A glutamate at the start of a helix, followed closely by other acidic residues, marks the site considered here on a MarR family DNA-binding transcriptional regulator from Eubacteriales. The binder is an antibody Fv. All structures and judgments about binding below come from computation, with no experiment behind them.

Target sequence: MNVNNSLSRRVGHITKCTQQHMDTALKPLELSSGSYPFILTLSDEEGINLEKLSRRIHVDKAMSTRTIQKLILLGYIKKLPDSKDQRACKLYLTDKAKEAVPVIRKALYDWIDQITVDIPEDKLEELYGMLDTILARAEEK

Starting design: VH: QVQLVQSGAEVKKPGASVKVSCKAFGYTDNKYAIHWVRQAPGQGLEWVGWIAMASGKTKYAQKFQGRVTMTRDTSISTAYMELSRLRSDDTAVYYCARLIGPGEFKALGVWGQGTMVTVSS VL: DIQMTQSPSSVSASVGDRVTIACRASQDISEFLNWYQQRPGKAPQLLIYAADILQSGVPSRFSGSGSGTDFTLTINSLQPEDFATYYCQQGDSYPLTFGGGTKLEIK

Here is the predicted structure of the unmutated complex.
């Protein structure tokens, strides 16, 4: 089947290349493109449950459960009981994960800088605006 | 290695214009815009605007619209900022600067040495 | 325009102290927050970008944190060269805007 050689194909291929880069860059931390988003999402809001975390990352609950279990074993994430409902658990970053956050973010931003090196600053600003417009429409649907 | 060098200090009377230059060294592509930031004596930092070196496109802070003109000469890697109808409260050090490589954060990683512009009667 | 509020406006401290400087944005700027150091008579120098990433050559005693509207610059174990003025700056949207600055003085 011939996939559309348009916006959707360009975005999808860039995403795949970015995932491959992050898999390589984060290997020393035993992290991957499938796992680091959990750490970054918790860095933005600690103390959320697995269901909320899964929704934010757009990953099904079964896969999120397996990834969280691995991150707990690696020492990146910990569960604590919900003080308002002892049968529920909230997810938090460990100190190991908090130290890893800037490393993860720098790896991603350095990659983005590399793949945009030939695009002038004013053209990048225009591109960001157009992508924001597209994103806003996509999120409405 | 990357360096921005500005023209020397200026003393002007109210109502005059001033043109400050900023020459870039240590890189040859026109990828980067030149940003202008000013600082009145004893005061904080105020963004004036930028000029894209490749296209010549400009963006100015609203406060300066109609009084500031930014231009560039790509053959000598130089940006210019001209401020007209000068007032005493335009007395400031004017810096040129450019972004770091990851440009999306709009972090000014390279700064010129500054050009003092004094507006007095 | 996004307003940036820094506090305190000045702080007196001794060599070896830990200092924390706060910066608040008038709206959510995600992690698009940069910190600068300006020594007297010198141009500002970029210290931290993207809230918590140290610029090359910046000592590890500097750290940044925060996301959204509330950000912090921390200096652990102050050195004599750290007595300067510090500015935050949002990079979320034009016009670029700076905090009012925090002057760090020797006690």
């Amino acid at each position: 089947m011939n996939v559309n050689n348009s916006l959707s194909r360009r975005v999808g291929h860039i995403t795949k290349c970015t995932q491959q880069h992050m898999d390589t860059a984060l290997k020393p931390l035993e992290l991957s493109s499938g796992s680091y988003p959990f750490i970054l999402t918790l860095s933005d809001e600690e103390g959320i449950n697995l269901e909320k975390l899964s929704r934010r990352i757009h990953v099904d609950k079964a896969m999120s459960t397996r990834t969280i279990q691995k991150l707990i074993l690696l020492g990146y994430i910990k569960k604590l009981p919900d003080s308002k409902d002892q049968r529920a658990c909230k997810l938090y970053l460990t100190d190991k994960a908090k130290e890893a956050v800037p490393v993860i973010r720098k790896a991603l931003y350095d990659w983005i800088d590399q793949i945009t090196v030939d695009i002038p600053e004013d053209k990048l600003e225009e591109l960001y605006g157009m992508l924001d417009t597209i994103l806003a429409r996509a999120e409405e649907k | 290695q990357v360096q921005l060098v500005q023209s020397g200090a200026e003393v002007k009377k109210p109502g005059a214009s001033v043109k400050v230059s900023c020459k870039a060294f240590g890189y040859t592509d026109n990828k980067y815009a030149i940003h202008w930031v000013r600082q009145a004596p004893g005061q904080g930092l105020e963004w004036v605007g930028w000029i894209a070196m490749a296209s010549g496109k400009t963006k100015y802070a609203q406060k300066f619209q109609g009084r500031v003109t930014m231009t560039r000469d790509t053959s000598i890697s130089t940006a210019y900022m001209e401020l007209s109808r000068l007032r005493s409260d335009d007395t400031a050090v004017y810096y040129c600067a450019r972004l770091i490589g990851p440009g999306e954060f709009k972090a000014l990683g390279v700064w010129g040495q500054g050009t003092m512009v004094t507006v007095s009667s | 325009d996004i307003q940036m509020t820094q506090s305190p406006s000045s702080v007196s401290a001794s060599v070896g102290d830990r200092v924390t400087i706060a910066c608040r944005a008038s709206q959510d700027i995600s992690e698009f927050l940069n910190w600068y150091q300006q020594r007297p008579g010198k141009a500002p120098q970029l210290l931290i970008y993207a809230a918590d990433i140290l610029q090359s050559g910046v000592p590890s005693r500097f750290s940044g944190s925060g996301s959204g509207t509330d950000f912090t610059l921390t200096i652990n174990s102050l050195q004599p060269e750290d007595f300067a003025t510090y500015y935050c700056q949002q990079g979320d949207s034009y016009p670029l805007t700076f905090g009012g600055g925090t002057k760090l003085e020797i006690k």

Binder residues are labelled HC (heavy chain) or LC (light chain) and numbered sequentially along each chain; unlabelled residues belong to the target. In the starting model, the heavy-chain loops meet the acidic stretch of E121, D122, E125 and E126, while the light chain lies mainly against R105, K106 and Y109. Each mutant is built from and compared with the working design, the best one up to that point.

The first mutant combines HC A33H in CDR-H1 with HC A52I in CDR-H2. HC A33 rests against E121 and hydrogen-bonds to it through the backbone, and HC A52 lies against D122. The pair is strongly disfavored by the calculation. No reliable model of the complex results, so crowding by the larger side chains is only a plausible cause, and neither replacement can be blamed alone.

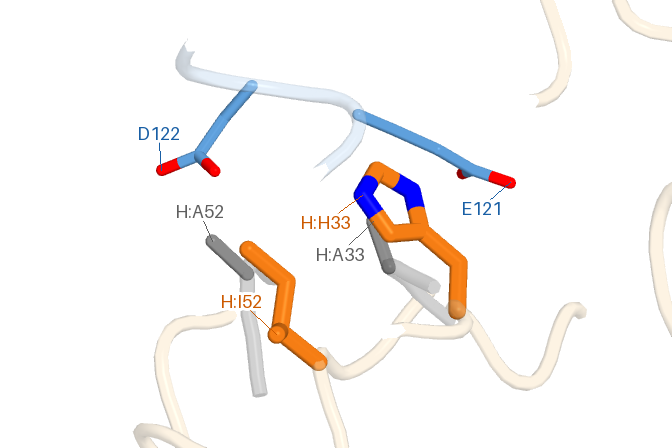
HC A33H and HC A52I are shown with old side chains in gray, new ones in orange, and target E121 and D122 in blue. In every panel, a dashed line is a polar contact in that particular model; the text goes by what most predictions agree on, which may be fewer bonds.

HC E104D shortens a CDR-H3 glutamate that lies against Y128. The replacement is predicted to be harmless but brings no gain, and it is not kept. Aspartate still reaches Y128, which suggests that this contact tolerates either length of acidic side chain.

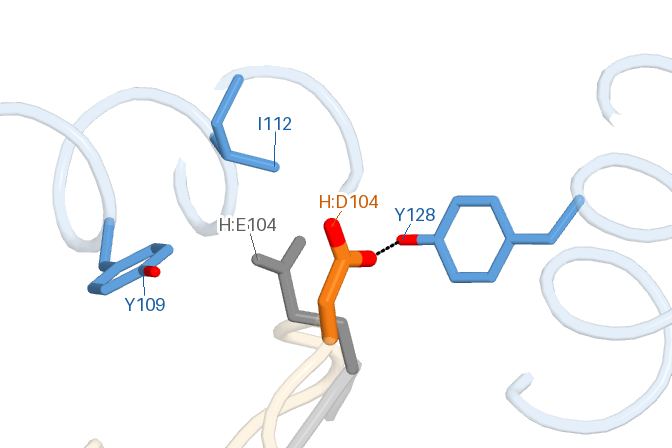
HC E104D is shown with target Y109, I112 and Y128.

In CDR-H3, HC L99E puts a carboxylate in place of a leucine that touches E121. This is predicted to be very harmful. The Fv cannot be placed with confidence, and repulsion between the new glutamate and E121 is a likely reason.

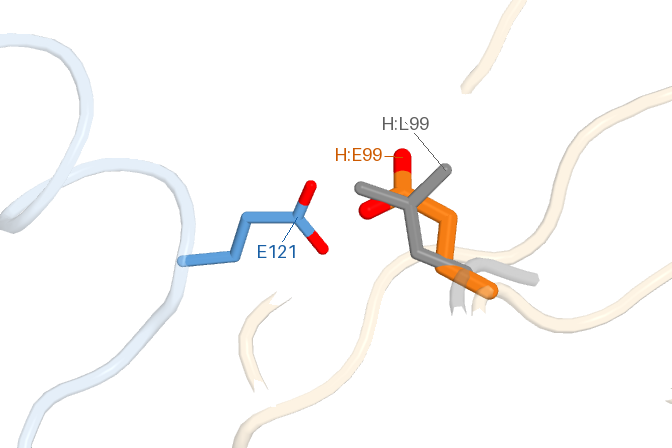
HC L99E appears beside target E121.

HC L99K gives the same neighbor of E121 a positive charge. The calculation neither favors nor disfavors it, so leucine stays. Lysine keeps the packing and adds a salt bridge to E121, perhaps repaying only the cost of taking its charge out of water. The position thus seems to accept a hydrophobic or basic side chain far more readily than an acidic one.

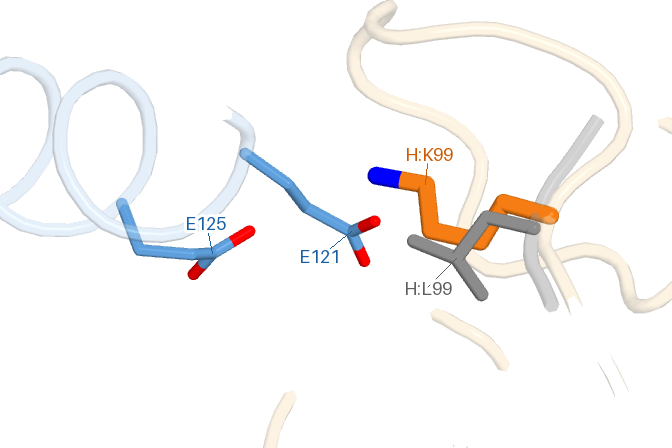
HC L99K is drawn with target E121 and E125.

LC Y94A removes a CDR-L3 aromatic ring that rests on E125. The mutant is disfavored by the calculation. Alanine makes no consistent contact with the target, so the loss probably reflects the missing packing between the ring and the glutamate side chain.

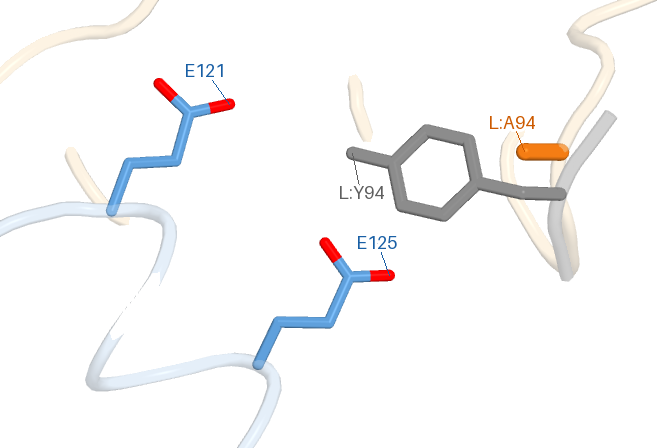
LC Y94A is shown near target E121 and E125.

HC K57D reverses the charge of a CDR-H2 lysine that forms a salt bridge with E126. The calculation disfavors this by a wide margin and gives no dependable bound structure. As with HC L99E, an added carboxylate is probably repelled by the acidic stretch, and here it also takes the place of an attractive charge.

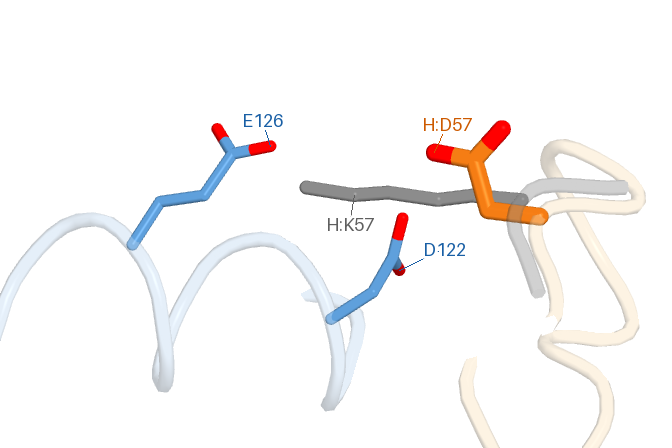
HC K57D appears with target D122 and E126.

In CDR-L2, LC D52S exchanges an aspartate salt-bridged to R105 for a small neutral residue. The replacement is predicted to be helpful and enters the working design. Serine settles against P102, framework residue LC S67 comes into contact with D44, and HC E104 reaches Y109, although LC A50 loses its backbone hydrogen bond to R105 and LC I53 its contact with Y109. The salt bridge may be worth less than the adjusted fit that its removal allows.

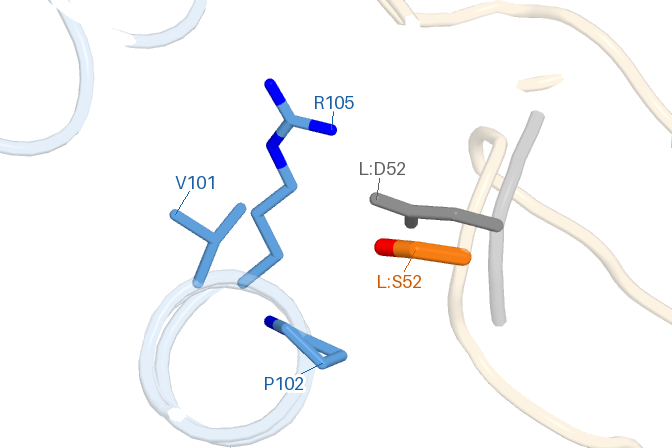
LC D52S is drawn alongside target V101, P102 and R105.

HC K31F alters a CDR-H1 lysine that, in the working design, lies along V117 and P120, hydrogen-bonds to the V117 backbone, and makes a main-chain hydrogen bond with E121. The change is predicted to be harmful. Phenylalanine keeps the main-chain bond and touches D118 and P120, but its ring cannot donate a hydrogen bond to V117, which may account for the loss.

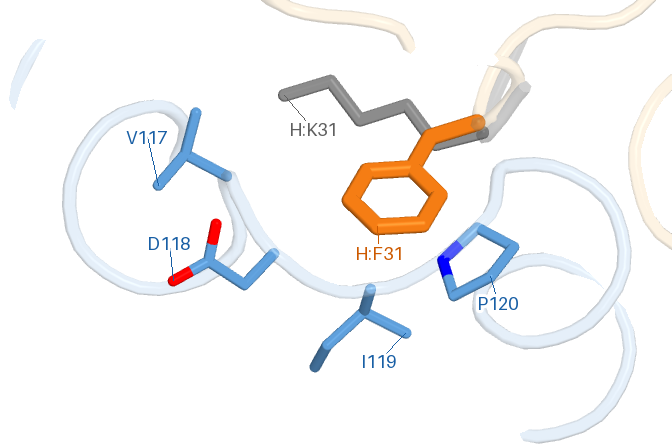
HC K31F is shown with target V117, D118, I119 and P120.

HC G101H and LC A51W together enlarge two small residues that only graze D113 and R105, respectively. The calculation disfavors the combination. The histidine hydrogen-bonds to D113 and the tryptophan covers V101 and R105, while nearby contacts rearrange: LC E31 gains a salt bridge to R105, but HC P102 leaves D113 and LC S67 loses a hydrogen bond to D44. The added bulk may disturb more than it contributes, though the two replacements cannot be assessed separately.

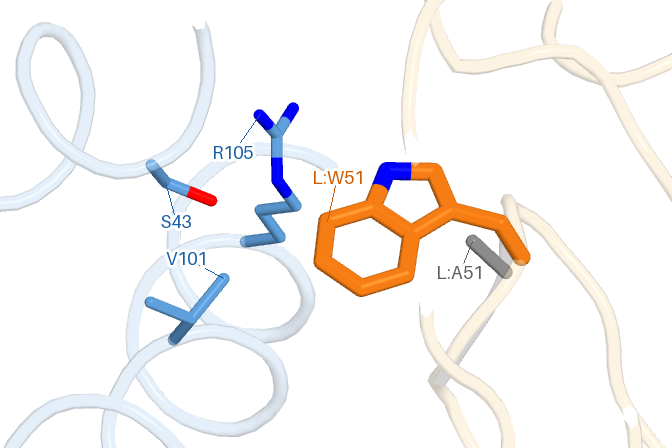
The HC G101H and LC A51W mutant is shown with target S43, V101 and R105.

HC S55Q lengthens a CDR-H2 serine that hydrogen-bonds to D122. It is predicted to be very harmful. Glutamine hardly contacts D122 despite being a capable donor, suggesting that the bond depends on a short side chain holding its polar group at the proper distance.

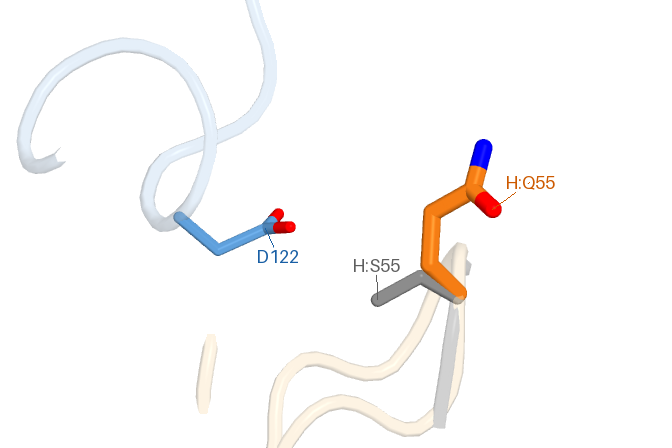
HC S55Q appears next to target D122.

LC S52Q makes the same exchange at the serine resting against P102. Here the prediction is essentially unchanged, and serine is retained. Glutamine trades the P102 contact for a hydrogen bond to R105. Since two neutral residues of different size fare alike and aspartate fares worse, the absence of negative charge may matter more than shape at this position.

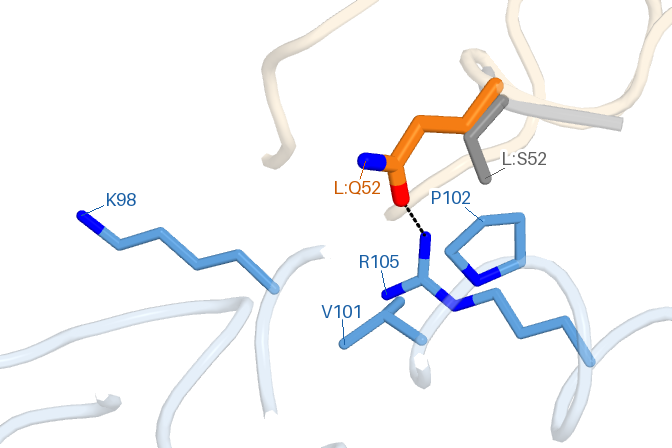
LC S52Q is drawn with target K98, V101, P102 and R105.

Another mutant pairs HC H35Q, at a CDR-H1 histidine hydrogen-bonded to E121, with LC S52D, which returns the serine beside P102 to aspartate. The calculation strongly disfavors it. The aspartate touches P102 and regains its salt bridge to R105, but the glutamine makes no lasting target contact, and both HC A33 and HC L99 lose their packing against E121. The reversion alone undoes an earlier gain; the larger drop here suggests an added cost from loosening the pocket around E121.

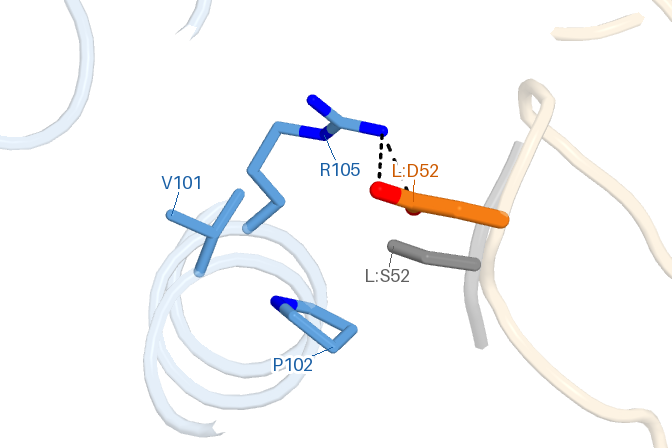
The LC S52D replacement is shown with target V101, P102 and R105.

HC A54S and HC P102R change a CDR-H2 alanine with no regular target contact and a CDR-H3 proline that lies against D113, T116 and L124. Together they are favored by the calculation, and both join the working design. The serine just brushes P120 and D122. The arginine stays against D113 and T116, hydrogen-bonds to D113 through its backbone, and reaches the I119 backbone with its side chain. These new bonds are a plausible source of the gain, but neither replacement is tested alone.

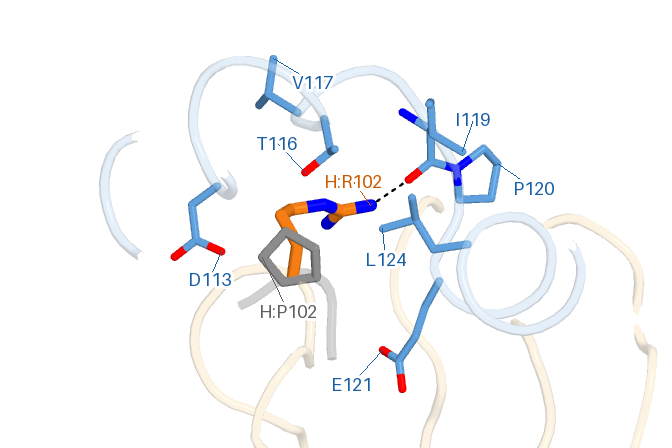
HC P102R is shown among target residues including D113, T116, I119 and L124.

HC G101A adds a methyl group to the glycine that grazes D113, and in the same mutant HC R102Q replaces the arginine contacting D113, T116 and I119. The pair is predicted to be harmful. Alanine still only skims D113, while glutamine turns toward Y109 and hydrogen-bonds to D110, and LC S52 loses its contact with P102. Either the missing arginine contacts or reduced backbone freedom at the glycine could be responsible.

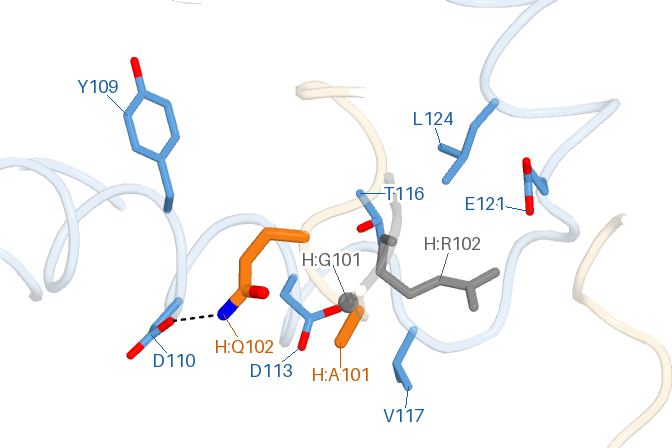
HC G101A and HC R102Q appear with target residues including Y109, D110, D113 and T116.

HC F105P places proline where a CDR-H3 phenylalanine lies against Y109. The calculation favors this replacement, and it is carried forward. Proline preserves the contact, LC F32 now also meets Y109, and HC S54 settles against P120. HC R102 shifts its hydrogen bond from the I119 backbone to that of V117 and gives up its packing on D113 and T116. The smaller ring may let the light chain approach Y109, or it may stiffen the loop in a suitable shape.

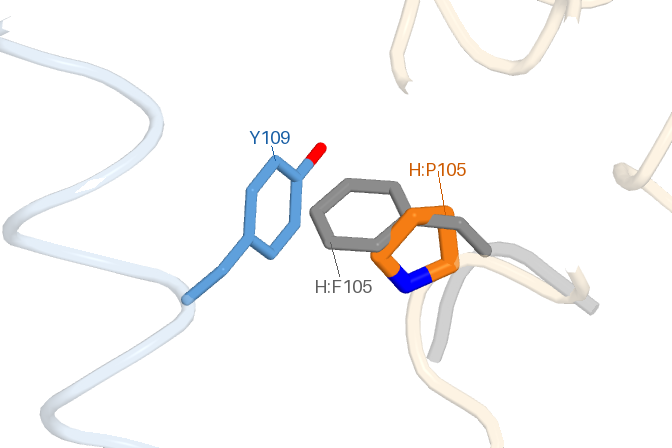
HC F105P is drawn beside target Y109.

The best design of the series carries HC A54S, HC P102R, HC F105P and LC D52S. It is strongly favored by the calculation over the starting design, and its interface is modelled with confidence.

Final design: VH: QVQLVQSGAEVKKPGASVKVSCKAFGYTDNKYAIHWVRQAPGQGLEWVGWIAMSSGKTKYAQKFQGRVTMTRDTSISTAYMELSRLRSDDTAVYYCARLIGRGEPKALGVWGQGTMVTVSS VL: DIQMTQSPSSVSASVGDRVTIACRASQDISEFLNWYQQRPGKAPQLLIYAASILQSGVPSRFSGSGSGTDFTLTINSLQPEDFATYYCQQGDSYPLTFGGGTKLEIK

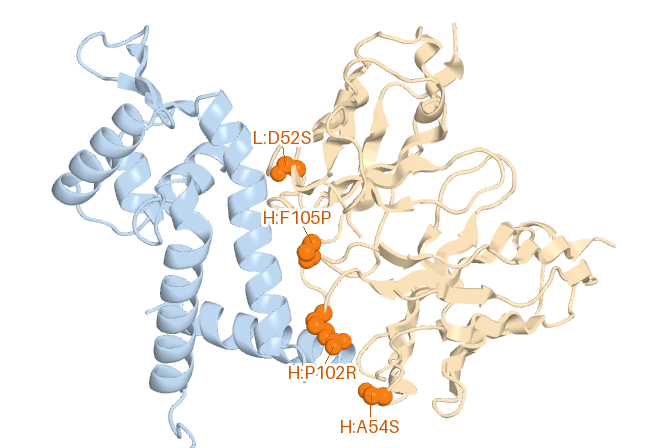
The whole final complex is shown with the target in pale blue, the binder in pale orange, and side chains that differ from the start as orange spheres.

Against this target, the predictions favor a close fit around E121 and D122. E121 is held by HC H35, the backbone of HC A33, and leucine or lysine at HC 99, while D122 suits the small HC A52 and the short hydroxyl side chain of HC S55. Farther along the helix, E125 takes a salt bridge from HC K106 and aromatic packing from LC Y94. Lysine is much preferred to aspartate at HC 57, even though its salt bridge is not seen in the final model. The backbone of the V117 to I119 loop appears to suit long hydrogen-bond donors such as HC K31 and HC R102. Around Y109, the favored arrangement is a compact proline at HC 105 with light-chain packing alongside, and near P102 and R105 it is a neutral polar residue at LC 52.

The predictions argue against new carboxylates facing the acidic stretch, against disturbing the hydrogen bonds to E121 and D122, and, on the evidence of paired replacements only, against bulky side chains at the small positions lining the interface. An extra salt bridge or a larger contact does not by itself improve predicted binding.